# Design review of a minibinder for a DUF4186 domain

The target is a DUF4186 domain-containing protein from Acetobacteraceae, possibly a single domain of it. Its binding site spans helices and loops, where aromatic side chains lie among positively charged ones. All structures and binding effects described here are predicted by computation, and none is measured.

Target sequence: MTARAPSRRRPAASPAGQADLFAPPPPDVARAASTATPLPATLPDVADDLWERLSRSRFRARFHLDAKDRAYLQRQGLRSVSEHAADFIATRLAPAHPHKDGRQTPWRGHPVFVAQHATGTCCRGCIEKWHGFAKGHELQQAQRDYILAVIRGWLLREDPGTHE

Starting binder, 76 residues: MDPEREVRRIMRLRDPREKRTAFRRFLRLVVRGIKAMGKDASDIEMLALLPVDEYNDLLIFLLTYVDRYRALAAAQ

The binder engages mainly through helix 4. Its Glu54 and Asp57 make polar contacts around target Phe59, while its Phe61 meets target Phe59, Phe63, Trp107 and His117. Farther along, the helix reaches target Arg103, Leu21 and Phe22. Each round mutates the binder and compares the result with the parent, the best design up to that point.

## Round 1: Leu47Trp and Asp57Arg

Together, Leu47Trp and Asp57Arg are predicted to be strongly deleterious. In the parent, Leu47 on helix 3 grazes target Phe59 and Arg62, while Asp57 forms salt bridges with target Arg60 and Lys129 and a hydrogen bond with Trp130. The variant cannot be placed reliably. Arginine would probably repel the two basic partners, though the bulky tryptophan may contribute.

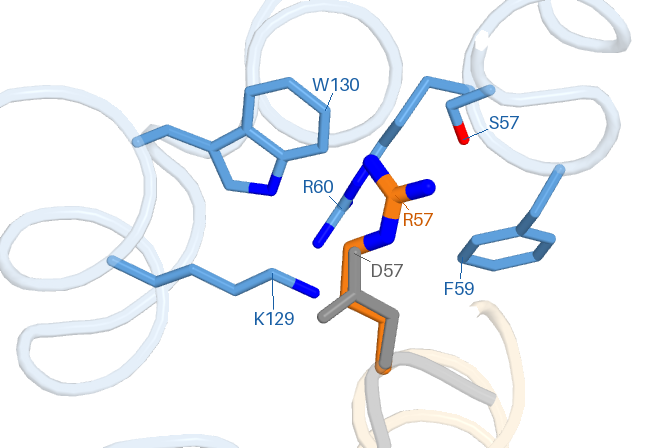
Asp57Arg is overlaid on the parent's pose, with the old side chain gray, the new one orange, and target residues including Arg60, Lys129 and Trp130 blue. Each close-up shows one of several predicted models, with close polar atoms joined by dashes; only those that persist from model to model count as bonds in the text.

## Round 2: Glu54Thr and Tyr65Leu

Glu54Thr with Tyr65Leu, both on helix 4, is predicted to weaken binding greatly. Glu54 hydrogen-bonds to target Ser57 and the backbone of Arg58 and Phe59, and Tyr65 rests against target Leu21, Phe22 and Trp107. No dependable complex emerges. Threonine is probably too short for those bonds, and leucine gives up an aromatic face.

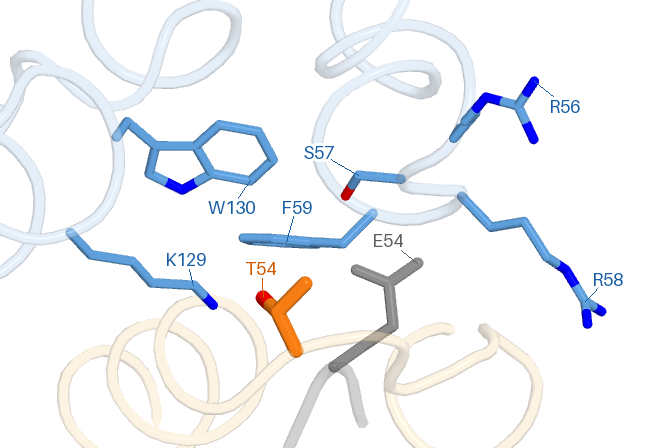
Glu54Thr is superimposed on the parent's pose beside target Ser57, Arg58 and Phe59.

## Round 3: Leu50Gln and Ala75Arg

The pair Leu50Gln and Ala75Arg is predicted to be highly deleterious. Leu50, in the loop before helix 4, lies against target Arg58 and Phe59, whereas Ala75 near the binder's end has no lasting contact. The variant's placement is uncertain. A polar amide replacing hydrophobic cover is a plausible cause, but the mutations are not separated.

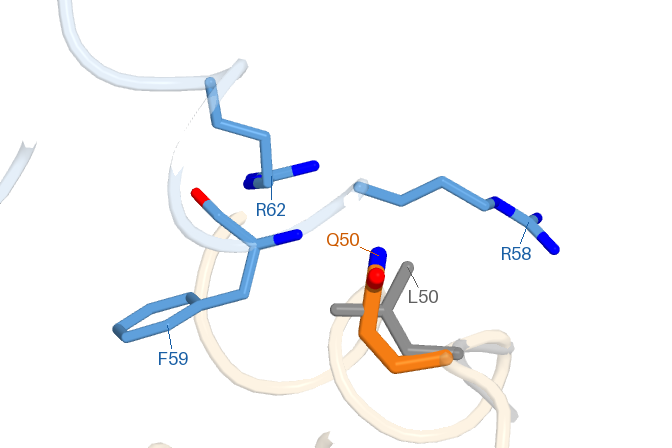
Leu50Gln is laid onto the parent's pose near target Arg58, Phe59 and Arg62.

## Round 4: Glu54Tyr and Ala75Lys

Combining Glu54Tyr with Ala75Lys is predicted to weaken binding. The new contacts are unknown because the modelled complex is unreliable. A phenol ring presumably cannot reproduce the carboxylate's hydrogen bonds to target Ser57 and the adjoining backbone. Ala75 has no stable contact to lose, although an effect of lysine cannot be excluded.

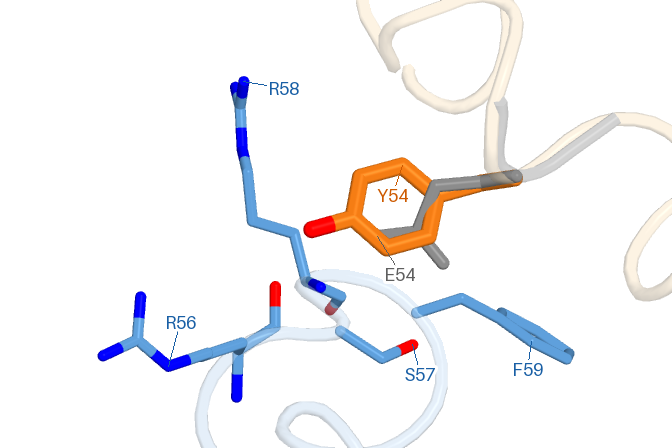
Glu54Tyr appears on the parent's pose with target Arg56, Ser57, Arg58 and Phe59.

## Round 5: Asp57Val

Asp57Val alone is predicted to be deleterious. The variant has no trustworthy binding geometry, but valine can neither pair with target Arg60 and Lys129 nor accept a side-chain hydrogen bond from Trp130. This single mutation suggests that removing the acid is costly even without introducing an opposing charge.

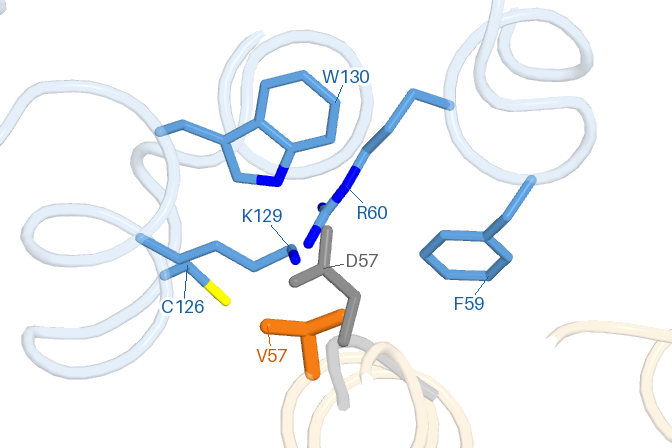
Asp57Val is shown among target Phe59, Arg60, Lys129 and Trp130.

## Round 6: Leu49Ser and Glu54Trp

Binding is predicted to weaken sharply with Leu49Ser and Glu54Trp. Leu49 on helix 3 only brushes target Arg58, while Glu54 bonds to the backbone there. The variant again lacks a reliable placement. An indole is probably a poor substitute for a compact hydrogen-bond acceptor, and serine may also make helix 3 less stable.

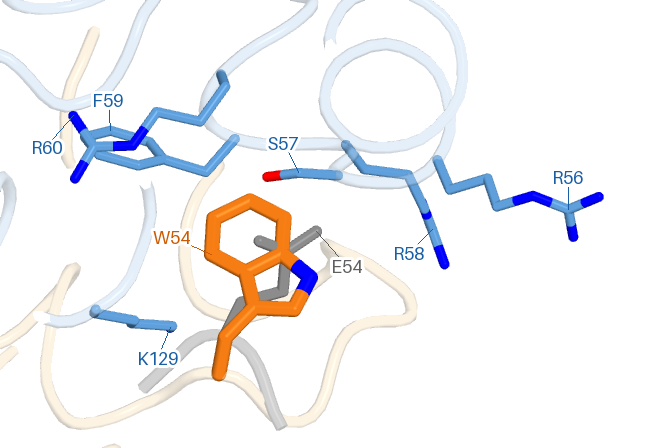
Glu54Trp is overlaid on the parent's pose near target Ser57, Arg58, Phe59 and Arg60.

## Round 7: Leu63Asp

Leu63Asp is predicted to be neutral, so the starting design remains the parent. Leu63 on helix 4 leans on target Arg103, but aspartate finds no consistent partner despite its complementary charge. The binder moves, bringing its Ile60 against target Gly125 while losing, among other contacts, the salt bridge from its Asp57 to target Lys129. The contacts do not explain why these losses are tolerated.

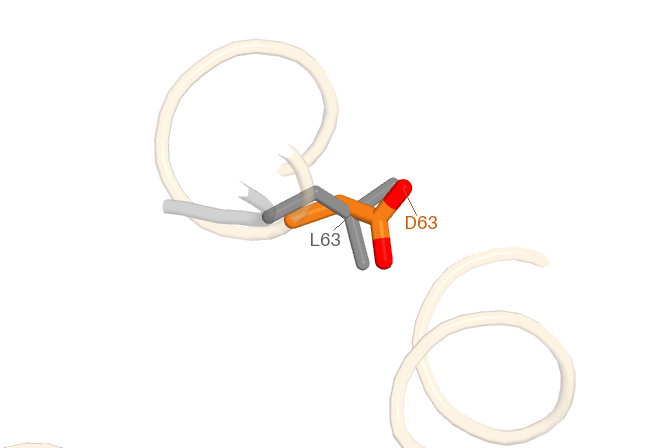
Leu63Asp is shown with the parent laid onto the new pose and no target residue close enough to draw.

## Round 8: Asp43Phe and Ile44Met

Asp43Phe and Ile44Met, neighbours on helix 3, are predicted to strengthen binding greatly, and both are carried forward. Asp43 only skims target Arg62, Trp107 and Arg108, whereas phenylalanine settles against target Gln18. Met44 loses isoleucine's contacts with target Phe22 and Trp107. As the binder repositions, its Met46 meets target Arg62. The gain may come from the added aromatic surface or the reseating of the helix, and neither mutation can be credited alone.

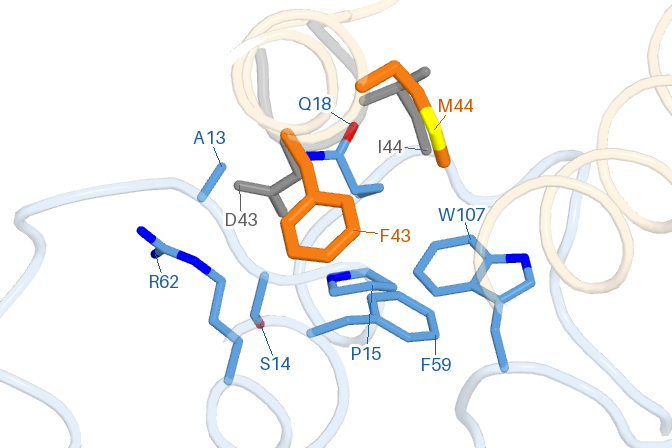
Asp43Phe and Ile44Met are drawn with target residues including Gln18, Arg62 and Trp107.

## Round 9: Ile60Val and Tyr65Arg

Ile60Val plus Tyr65Arg is predicted to be deleterious. On helix 4, valine keeps isoleucine's contact with target Arg103 and adds Cys126, while arginine retains tyrosine's partners, target Phe22 and Trp107. A change in seating also brings binder Phe43 to target Trp107. These contacts offer no clear explanation, though a flexible, charged side chain may fit the aromatic patch less well than tyrosine.

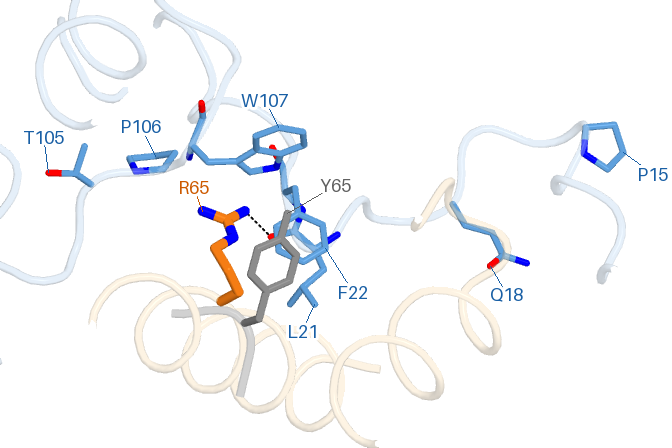
Tyr65Arg is shown near target Leu21, Phe22 and Trp107.

## Round 10: Leu58Ala and Arg68Tyr

Leu58Ala with Arg68Tyr is predicted to be strongly beneficial, and this helix 4 variant becomes the parent. Alanine still touches target Phe59, as leucine does. Arg68 has only a glancing contact with target Ala23, but in the adjusted pose tyrosine lies against target Trp107. Aromatic packing may help, as may a closer approach allowed by alanine; their shares are unresolved.

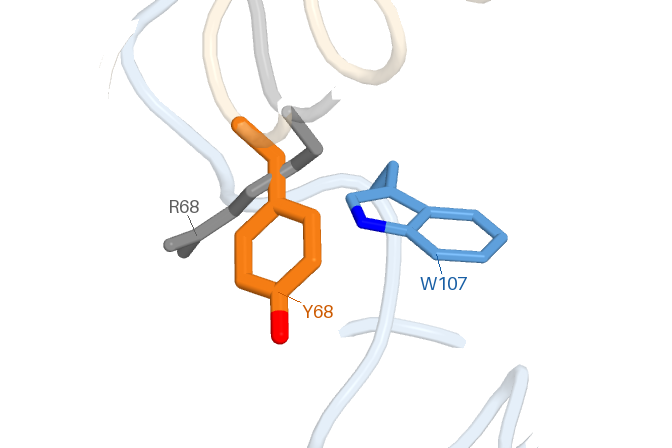
Arg68Tyr appears beside target Trp107, with the parent laid onto the new pose.

## Round 11: Met46Gly and Ile60Arg

The combination of Met46Gly and Ile60Arg is predicted to be neutral and is not kept. Glycine loses most of methionine's contact with target Arg62, but the binder resettles and the backbone of its Phe43 hydrogen-bonds to that arginine, perhaps compensating. Binder position 60 stays at the fringe of target Gly102, Cys123 and Cys126, now also brushing Arg103.

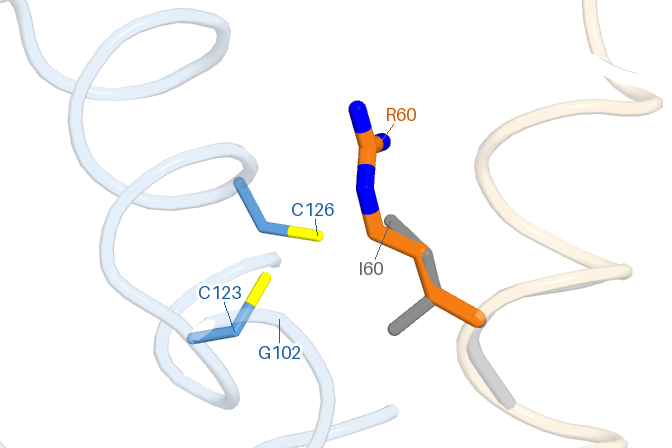
Ile60Arg is drawn near target Gly102, Cys123 and Cys126, with the parent superimposed on the new pose.

## Round 12: Asp57Tyr

Asp57Tyr is predicted to weaken binding severely. The binder adopts a different pose, in which tyrosine hydrogen-bonds to target His117 and contacts Phe59, Arg60, Cys122 and Cys126. The salt bridges to target Arg60 and Lys129 and the bond to Trp130 disappear. Broader packing apparently cannot replace charge pairing here, consistent with the valine and arginine variants.

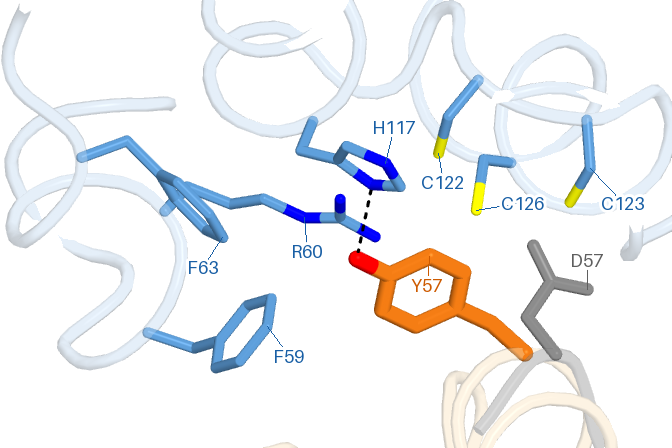
Asp57Tyr is shown among target Phe59, Arg60, His117 and Cys126, with the parent laid onto the new pose.

## Round 13: Ala36Ser and Ala58Glu

Introducing Ala36Ser and Ala58Glu is predicted to be strongly deleterious. Position 36 on helix 2 has no persistent target contact in either form. Glu58 still meets target Phe59, but the binder is displaced and its Glu54 loses hydrogen bonds to target Ser57 and the Arg58 backbone. A carboxylate against the nonpolar ring may be what disturbs this neighbouring network.

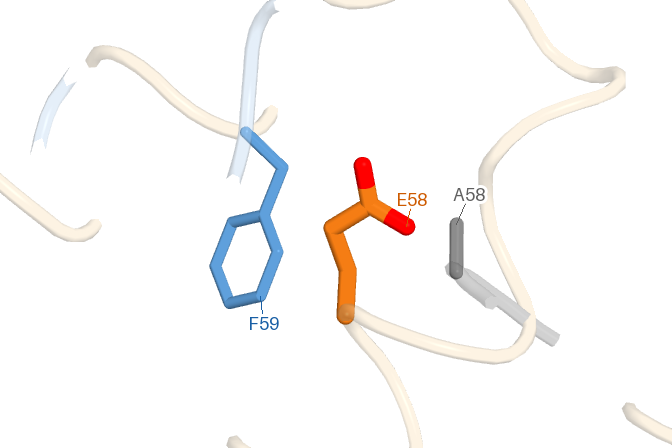
Ala58Glu is shown beside target Phe59.

## Round 14: Met46Glu and Glu54Leu

Met46Glu and Glu54Leu together are predicted to weaken binding greatly. Glu46 turns a packing contact with target Arg62 into a salt bridge. Leu54 stays against target Arg58 and Phe59 but loses all of glutamate's hydrogen bonds. The binder also slides, so its Phe43 gains target Trp107 while its Tyr68 moves from there to target Pro106. As with the other replacements of Glu54, lost hydrogen bonding is the likely cost.

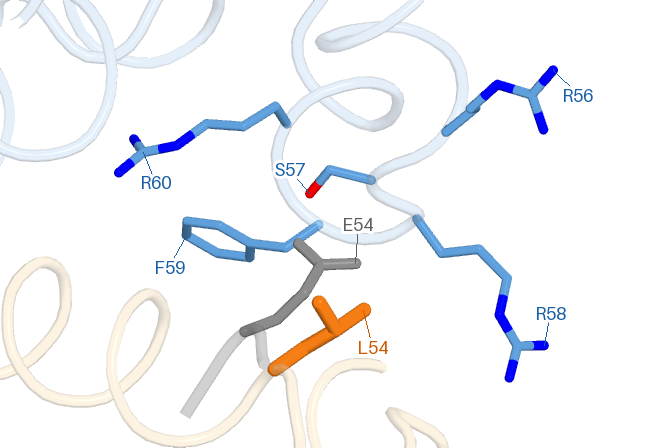
Glu54Leu is drawn with target Ser57, Arg58, Phe59 and their neighbours.

## Round 15: Gly33His

Gly33His is predicted to be beneficial and joins the parent. Glycine on helix 2 offers no regular contact, whereas histidine reaches target Phe22. With the accompanying movement, binder Met1 and Pro3 meet target Leu21, and binder Glu4 lies along target Arg103. The new ring plausibly helps hold the target loop, and replacing glycine may also steady the helix.

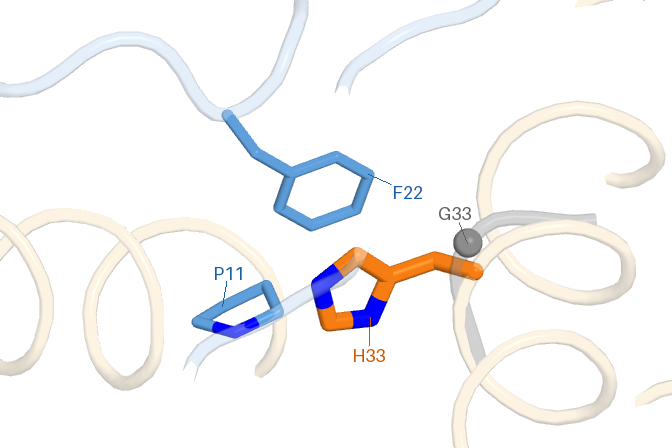
Gly33His appears with target Pro11 and Phe22, with the parent overlaid on the new pose.

## Round 16: Ala58Lys

On its own, Ala58Lys is predicted to be highly deleterious. Lysine keeps the contact with target Phe59, but the binder sits differently. It gains contacts with target Trp107, Arg62 and Gly102, while its Met1 and Leu29 leave target Leu21 and its Glu4 loses packing against target Arg103. Taken with the glutamate variant, this suggests that a long, charged side chain of either sign fits poorly here.

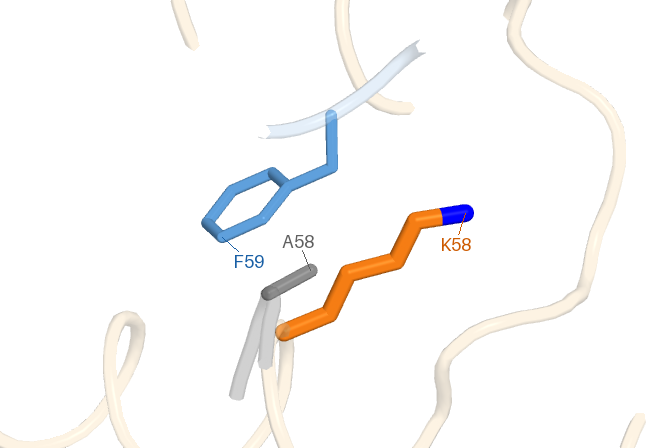
Ala58Lys is shown next to target Phe59.

## Round 17: Asp53Asn

Asp53Asn is predicted to leave binding essentially unchanged, and the parent stays. Asp53 on helix 4 is only marginally in touch with target Lys129, and asparagine has no sustained contact. Unlike Asp57 a turn away, this acid seems too peripheral for its charge to matter much.

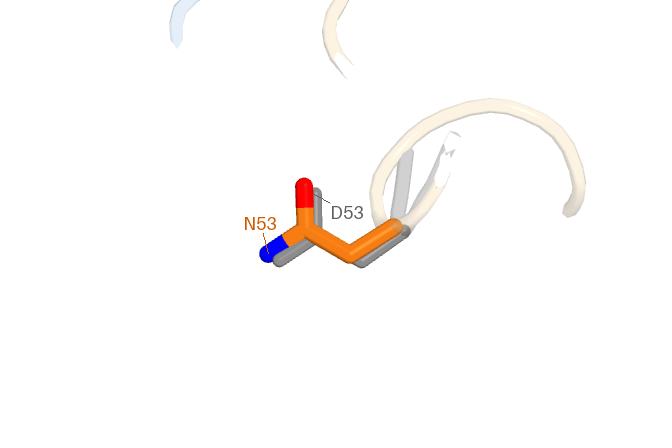
Asp53Asn is shown with no target residue near enough to draw.

## Round 18: Leu47Tyr and Arg70Glu

Binding is predicted to weaken greatly with Leu47Tyr and Arg70Glu, so neither is kept. Tyrosine preserves leucine's contact with target Phe59. Arg70 on helix 4 lies across target Phe22 and Pro25 and hydrogen-bonds to the Ala23 backbone, and glutamate does none of this. The binder's N-terminal residues also lose packing against target Leu21 and Arg103. A looser hold on the target loop is a reasonable explanation, though tyrosine's bulk could also drive the movement.

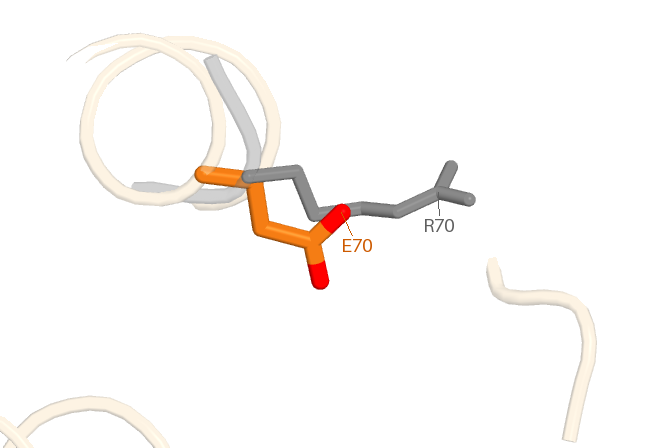
Arg70Glu is shown with the parent laid onto the new pose and no target residue within drawing range.

## The best design and what the target favors

The best design is the round 15 variant, carrying Gly33His, Asp43Phe, Ile44Met, Leu58Ala and Arg68Tyr. It is predicted to bind far more strongly than the start, and its interface is modelled with confidence.

Final sequence: MDPEREVRRIMRLRDPREKRTAFRRFLRLVVRHIKAMGKDASFMEMLALLPVDEYNDALIFLLTYVDYYRALAAAQ

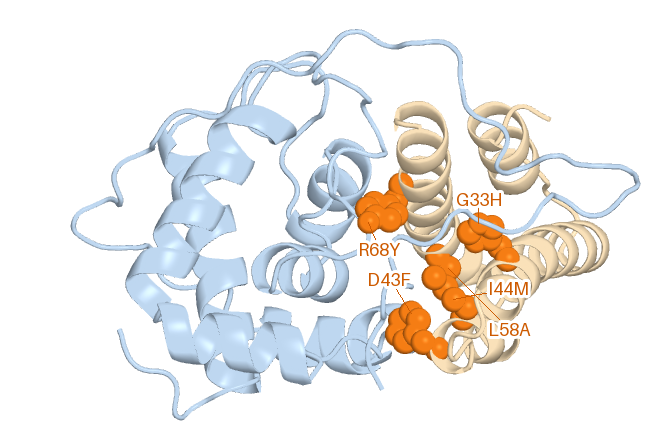
The whole final complex shows the target in pale blue and the binder in pale orange, with side chains that differ from the start as orange spheres.

The predictions favor two acidic anchors on binder helix 4. Asp57 engages target Arg60, Lys129 and Trp130, and single mutations support its importance. Glu54 bonds to target Ser57 and the adjoining backbone; every variant lacking it fares worse, although each carries a second mutation.

Around target Phe59, the favored binder surface is nonpolar: Leu47, Leu50, Ala58 and the unvaried Phe61. Rings suit the patch at target Phe22 and Trp107, which is met by binder His33, Tyr65, Tyr68 and Tyr69, though only His33 is tested alone. In the final model, binder Phe43 rests on target Arg62 and Phe63, and binder Met44 on target Trp107. Binder Arg70 holds the loop around target Ala23, while binder Glu4 and Asp67 pair with target Arg103.

The predictions argue against removing either acidic anchor or putting a charge at binder position 58. With less certainty, they disfavor a polar residue at 50, replacement of Tyr65 and charge reversal at 70. Binder positions 46, 53, 60 and 63 tolerate some change, without predicted gain.